# Mutating a nanobody against an ImmA/IrrE metallo-endopeptidase

A histidine, able both to pack and to hydrogen-bond, sits among hydrophobic strand residues on the target, an ImmA/IrrE family metallo-endopeptidase from Actinomyces. The binder is a 119-residue nanobody.

Target sequence: MRPTMDALLDNAAEQGILVHWVTRMPAGLRGAYHLATRMILLREGMPDRLAVPTLMHELEHARRGDDGHQGGAVEAHINRAVACRLVTPESYRRAEVAVGPHPGALAVELDVARWVVAAYQDMLRVR

Starting binder: EVQLVESGGGLVQPGGSLRLSCAASGRISSIHLMGWFRQAPGQEREFVALIDWDDGRTDYSDSAKGRFTISRDNAKNTVYLQMNSLKPEDTGVYFCAALVLDSGITFYWGQGTQVTVSS

Structure prediction before any mutation:
Amino acid sequence: MRPTMDALLDNAAEQGILVHWVTRMPAGLRGAYHLATRMILLREGMPDRLAVPTLMHELEHARRGDDGHQGGAVEAHINRAVACRLVTPESYRRAEVAVGPHPGALAVELDVARWVVAAYQDMLRVR
Amino acid sequence: EVQLVESGGGLVQPGGSLRLSCAASGRISSIHLMGWFRQAPGQEREFVALIDWDDGRTDYSDSAKGRFTISRDNAKNTVYLQMNSLKPEDTGVYFCAALVLDSGITFYWGQGTQVTVSS
């Protein structure tokens, strides 16, 4: 059910979005989407566990037509959407029973990036 | 701030060649990549080619592959677009672009140079 990097890159290409890998990013960013050029920039050196959700995040900016400078609410919304595609309610509950609620332990148990767990937990608290 | 100046555009017959140049000045040490985009009348600006300033990797649009070559001259802070086998659909204004990754993500654009391919 989880998308692969190859599938995500194919999806980007089908939409006319150029994915370009860069050796360095400002402020420790892992990825970014630039609307005017329809480019996604990804930091080199990320394992797929981190690269996959990063690319999913940037593809969501592309789908939305965002112009680079989004507020925290938009970023949080996108992170929750990515998290919901990577973590199911059943898998989350089983992981929480097994290792407790801390994001680090859950990330290992669920085999996802820590921020994905944090976003999933944030989704559970919205409202 | 980065300034970009394009040159080399003109009128050429189908099958002909042109070489575009783009000289960069200003905060050039902050440039991560440079590239070319083009815009035909009534159409959106579209990607043509890019070159990464750190490692020299290149990428091309499907329409440019096999016909166009992007390159750079390190000493002159200049990128080139060699365009061969030109077609009428290549007609448009070609813009040089530079991506700066410092405190943010910014594209700088040149003023554009006209390329017209007409029989």

All structures here are modelled, so every effect on binding is a prediction, not a measurement. Numbering runs sequentially along each chain. Each design mutates the reference, the best binder so far, which changes only when beaten.

## His32Tyr, Asp59Trp, Leu101Phe

Binder His32 (CDR1) grazes target Arg24, Asp59 (CDR2) grazes target Leu18, and Leu101 (CDR3) rests against target Val22 and Pro26. What happens to affinity with these mutations?

Prediction: Affinity falls. No reliable pose emerges. The larger aromatic rings may fit poorly, but none can be blamed individually.

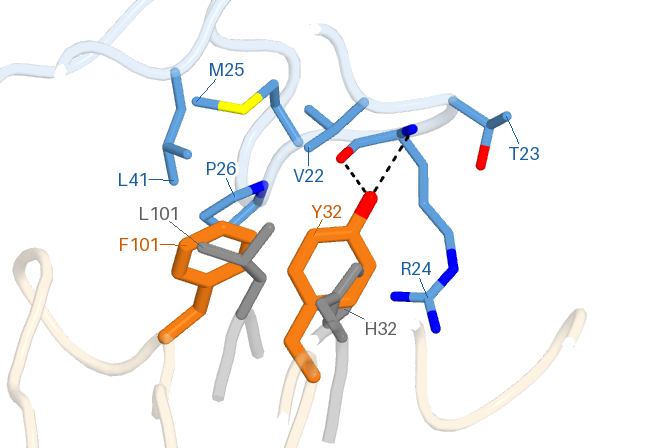
Leu101Phe and His32Tyr (old side chains gray, new orange) are shown with target Val22, Arg24 and Pro26 (blue). Here and below, any dashes link polar atoms that lie close in one sampled model; only those that persist from model to model count as bonds in the text.

## Arg57Leu, Leu101Ile, Ile105Leu, Phe107Leu

Binder Arg57 (CDR2) hydrogen-bonds to the target's Trp21 backbone and forms a salt bridge with its Glu44. In CDR3, Leu101 meets target Val22 and Pro26, Ile105 meets target Leu41, and Phe107 covers target His34, Thr37 and Met39. Claim: this design beats the reference. Agree or disagree?

Prediction: Disagree; it is expected to bind far worse. Its placement is uncertain. Leucine cannot replace arginine's polar bonds, which plausibly contributes.

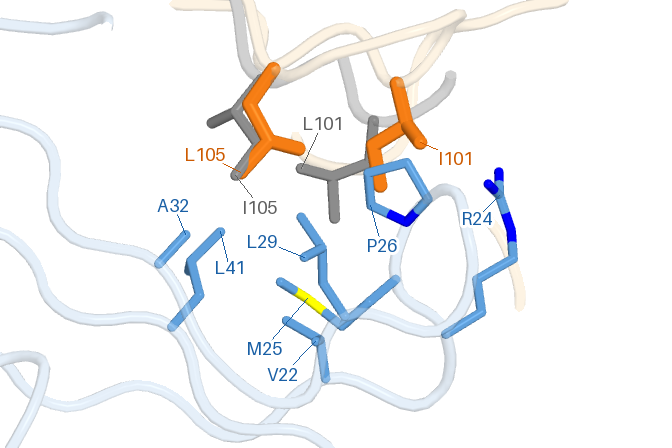
Leu101Ile and Ile105Leu appear with target Val22, Pro26 and Leu41.

## Asp55Ser, Leu99Ile, Leu101Ile, Gly104Val

Binder Asp55 (CDR2) lies near the similarly negative target Glu44. In CDR3, Leu99 contacts target Leu41, Leu101 contacts target Val22 and Pro26, and Gly104 skims that proline. Is this combination an upgrade?

Prediction: Yes, a large upgrade, and the new reference. Ser55 hydrogen-bonds to target Thr23, Ile101 adds target Met25 and Leu41, and Val104 reaches target Gly68 and His69, while Ile99 makes only light contact. Reduced repulsion and broader packing probably outweigh hydrogen bonds lost elsewhere.

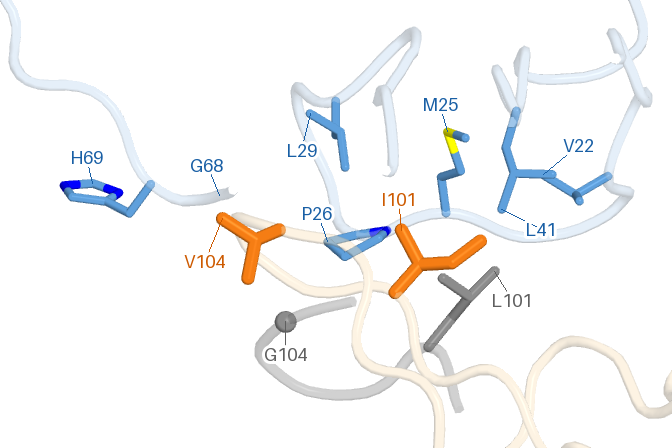
Leu101Ile and Gly104Val appear with target Met25, Leu41, Gly68 and His69.

## Ile99Met, Ile101Phe, Asp102Ile, Phe107Gly

In CDR3, Ile101 nestles among target Val22, Met25, Pro26 and Leu41, and Phe107 lies against target His34 and Thr37. Binder Ile99 and Asp102 make glancing contacts. Do these mutations improve binding?

Prediction: No, modelled binding is far worse. Met99 reaches target His34, Thr37 and Met39, but Phe101 keeps only target Pro26 and Gly107 hardly engages. Methionine apparently cannot repay the lost packing.

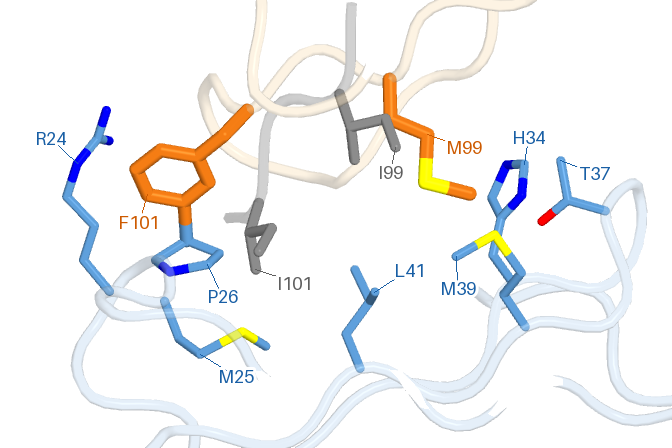
Ile101Phe and Ile99Met appear with target Pro26, His34 and Met39.

## Asp52Tyr, Ile101Met, Ile105Leu, Phe107Leu

Binder Asp52 (CDR2) hydrogen-bonds to target Thr23. Ile105 contacts target Ala32, Tyr33, His34 and Leu41, sharing surface with binder Ile101 and Phe107. Does this set favour binding or disfavour it?

Prediction: It strongly disfavours it. The complex cannot be modelled reliably, perhaps because polar bonds and hydrophobic fit are disturbed together.

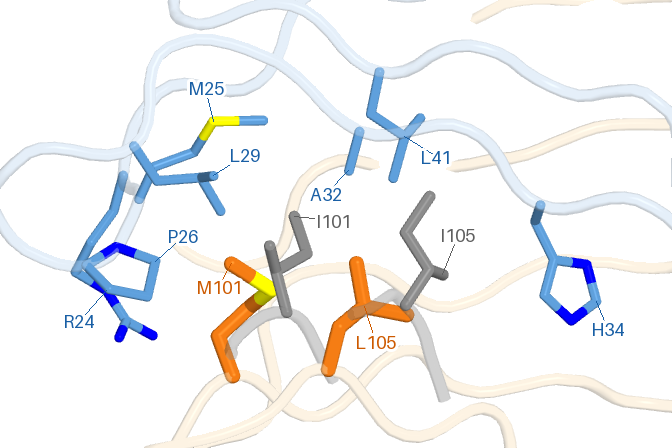
Ile101Met and Ile105Leu, laid onto the earlier design's pose, appear with target Pro26, Ala32 and Leu41.

## Leu50Ser, Asp52Glu, Asp54Asn, Phe107Leu

In CDR2, Leu50 leans on target His20 and Met39, Asp52 bonds to target Thr23, and Asp54 pairs with positive target Arg24. Phe107 meets target His34 and Thr37. What happens to affinity when they are mutated?

Prediction: Affinity falls sharply. Without a dependable pose, smaller hydrophobic surfaces and the missing salt bridge are only candidate explanations.

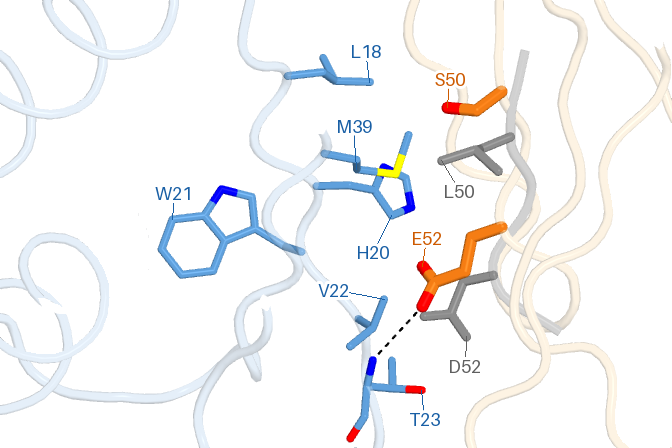
Asp52Glu and Leu50Ser appear with target His20, Thr23 and Met39.

## Ser55Asp, Ser103Trp, Val104Gly, Thr106Gln

Binder Ser55 bonds to target Thr23. In CDR3, Val104 contacts target Gly68 and His69, Ser103 brushes that histidine, and Thr106 has no lasting partner. Claim: this design binds better than the reference. Agree or disagree?

Prediction: Disagree; computed binding is worse. Trp103 finds target Leu29, but Gly104 loses contact. Asp55 keeps the hydrogen bond while returning negative charge beside target Glu44, a likely cost.

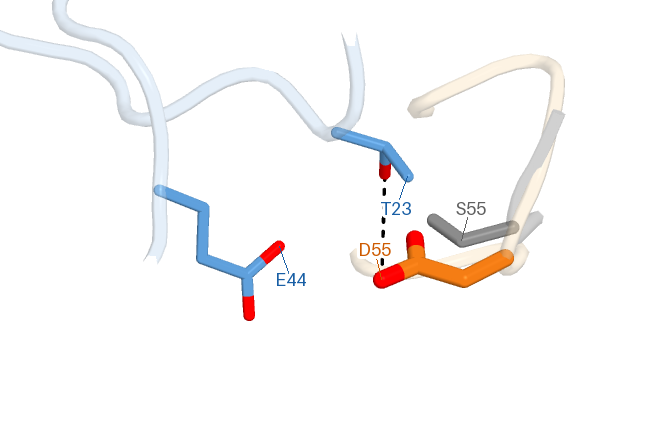
Ser55Asp appears with target Thr23 and Glu44.

## Asp52Asn, Phe107Ala

Binder Asp52 bonds to target Thr23 despite lying near target Glu44, and Phe107 covers target His34 and Thr37. Is this pair of mutations an upgrade?

Prediction: No, a downgrade. Asn52 bonds instead to the target's His20 and Trp21 backbone, while Ala107 scarcely reaches the ring's former partners. Lost packing may outweigh any relief of repulsion.

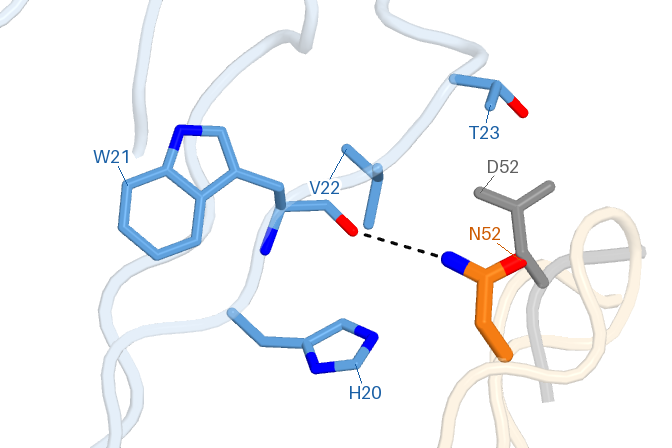
Asp52Asn appears with target His20, Trp21 and Thr23.

## His32Tyr, Asp59Asn, Ile105Ser

Binder His32 hydrogen-bonds to target Arg24, and Asp59 to target His20. Ile105 spans target Ala32 through His34, plus Leu41. Do these mutations improve binding?

Prediction: No, they make modelled binding far worse. Tyr32 shifts to target Pro26, Asn59 keeps its bond, and Ser105 makes only faint contact. Replacing a hydrophobic anchor with small, polar serine is a plausible cause.

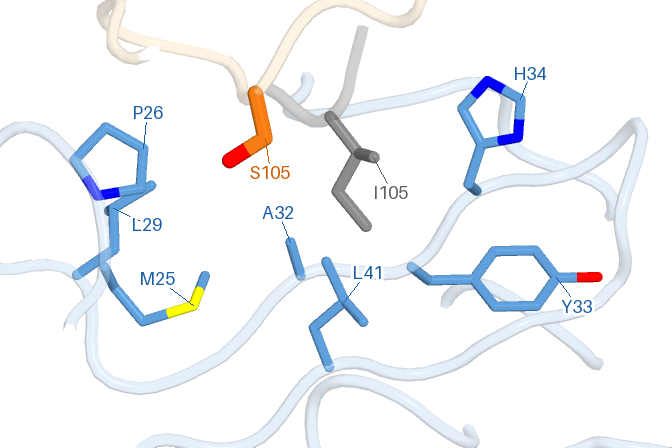
Ile105Ser appears with target Ala32, Tyr33, His34 and Leu41.

## Leu33Arg, Asp52Tyr, Asp54Ser, Ile99Phe

Binder Leu33 (CDR1) sits against target Val22 and Leu41. Asp52 and Asp54 engage target Thr23 and Arg24, and Ile99 skims target Met39 and Leu41. Does this set favour binding or disfavour it?

Prediction: It heavily disfavours it. No convincing pose is found. Added bulk, or a positive charge beside hydrophobic residues, could be responsible.

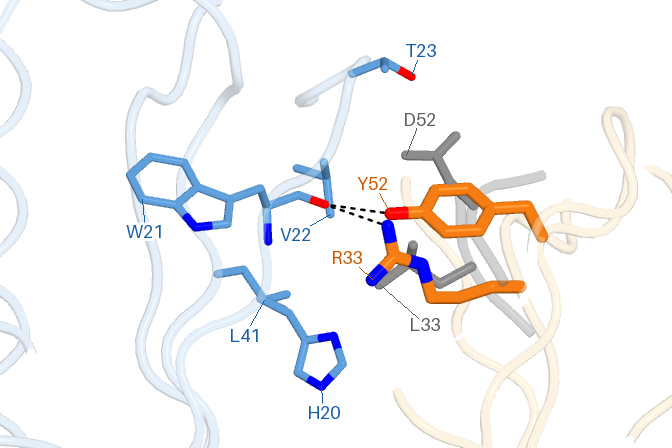
Leu33Arg and Asp52Tyr appear with target His20, Val22, Thr23 and Leu41.

## Ile31Lys, Leu50Met, Asp52Gly, Ile105Leu

The backbone of binder Ile31 (CDR1) bonds to target Arg24, and Asp52 bonds to target Thr23. Leu50 contacts target His20 and Met39, and Ile105 the patch around target Leu41. What happens to affinity with these mutations?

Prediction: Affinity falls steeply. The pose is too uncertain for contacts to explain why. Every design containing Ile105Leu fares badly, although that mutation is never tested alone.

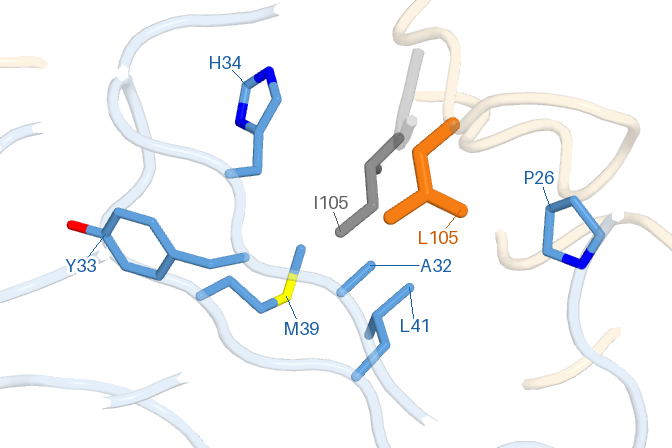
Ile105Leu appears with target Ala32, His34 and Leu41.

## Leu33Asp, Asp54Gln

Binder Leu33 contacts target Val22 and Leu41, while Asp54 touches target Thr23 and forms a salt bridge with target Arg24. Claim: this design beats the reference. Agree or disagree?

Prediction: Agree, it is expected to bind better and becomes the reference. Asp33 rests against target His20 and hydrogen-bonds to it. Gln54 disengages and binder Asp52 releases target Thr23, but binder His32 bonds to that threonine's backbone, and the binder's Ser30 backbone bonds to target Arg24. This rearranged polar network seems to repay the lost salt bridge.

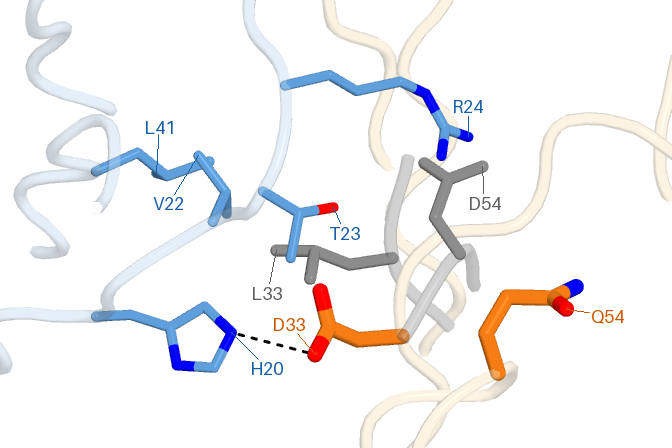
Leu33Asp and Asp54Gln appear with target His20, Thr23 and Arg24.

## Ser103Thr, Val104Ile, Phe107His

Binder Ser103 and Val104 now just brush target Pro26, while Phe107 covers target His34, Thr37 and Met39. Is this combination an upgrade?

Prediction: No, a large downgrade. Thr103 and Ile104 stay peripheral, and His107 retains only target His34. The smaller, more polar ring is the likeliest cause.

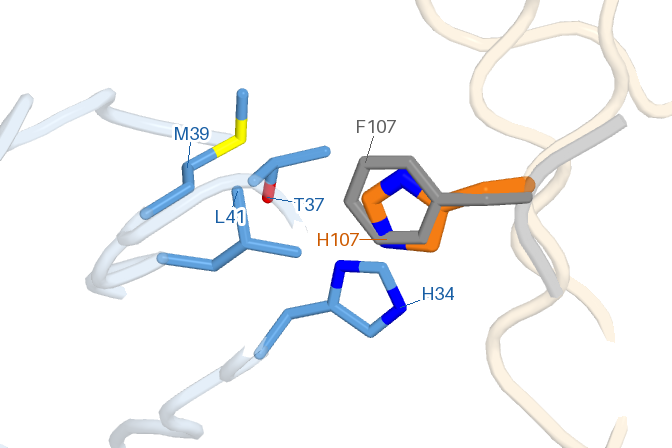
Phe107His appears with target His34, Thr37 and Met39.

## Asp33Leu, Ile99Ala, Val104Ser

Binder Asp33 bonds to target His20, Ile99 grazes target Met39 and Leu41, and Val104 grazes target Pro26. Do these mutations improve binding?

Prediction: No, computed binding is far worse. Leu33 contacts target His20 and Leu41 without the hydrogen bond, and Ala99 and Ser104 lose contact. The bonds recently gained by binder Ser30 and His32 also disappear, suggesting that Asp33 helps position CDR1.

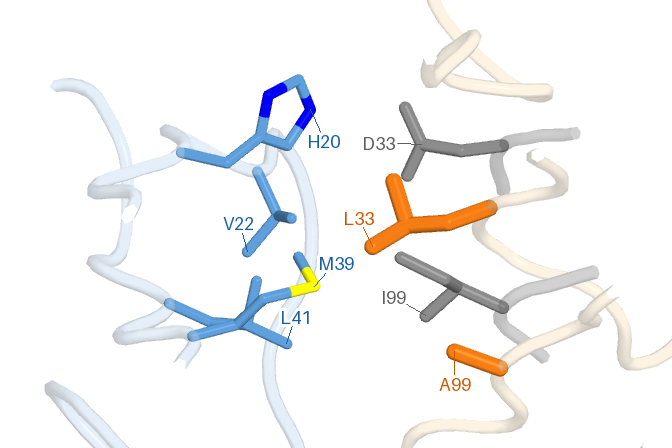
Asp33Leu and Ile99Ala appear with target His20, Met39 and Leu41.

## Ser55Asn, Asp59Glu, Thr106His

Binder Ser55 and Thr106 have no persistent partners in this reference, and Asp59 only skims target Leu18, Val19 and His20. Does this set favour binding or disfavour it?

Prediction: It favours it, and the mutations are kept. Glu59 hydrogen-bonds to target His20, Asn55 brushes target Thr23, and His106 stays unengaged. Binder Ile101 also regains target Pro26. Glutamate's longer reach may explain the gain, though it is not isolated.

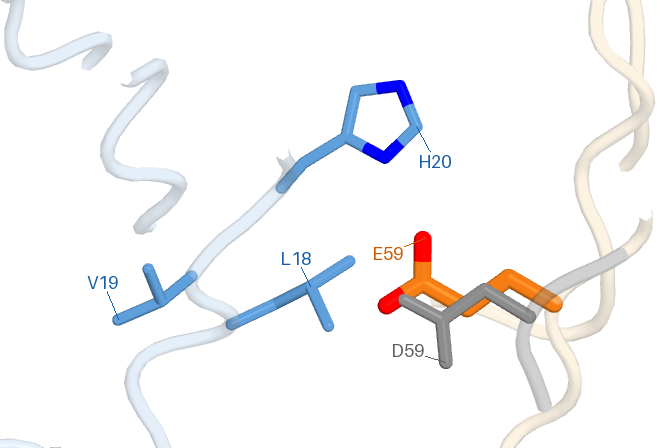
Asp59Glu appears with target Leu18, Val19 and His20.

## What this target wants

The last design is the best overall. It carries Leu33Asp, Asp54Gln, Asp55Asn, Asp59Glu, Leu99Ile, Leu101Ile and Gly104Val, has a confidently modelled interface, and is predicted to bind far better than the start.

Final binder: EVQLVESGGGLVQPGGSLRLSCAASGRISSIHDMGWFRQAPGQEREFVALIDWQNGRTEYSDSAKGRFTISRDNAKNTVYLQMNSLKPEDTGVYFCAAIVIDSVIHFYWGQGTQVTVSS

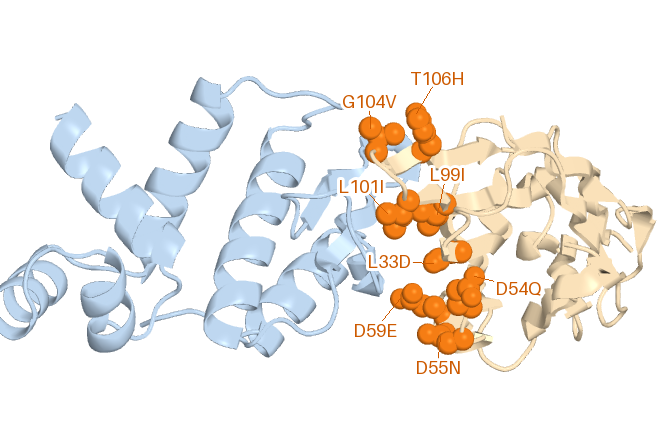
The final complex shows the target in pale blue and the binder in pale orange, with side chains that differ from the start as orange spheres.

The predictions favour a hydrophobic CDR3: Ile101 against target Val22, Met25 and Pro26, Ile105 against target Leu41, and Phe107 across target His34, Thr37 and Met39. The binder's framework aromatics Phe37, Phe47 and Trp109, never mutated, extend this packing.

They also favour polar partners nearby: acidic Asp33 and Glu59 for target His20, His32 for target Thr23, Arg57 for target Glu44, and an uncharged residue at binder position 55.

Because mutations come in groups, the cautions are inferences. In the binder, the predictions argue against replacing Ile105 or Phe107, putting an aromatic ring at 101, or placing more negative charge near target Glu44. Every design replacing binder Asp52 also loses, although the final contacts do not explain why.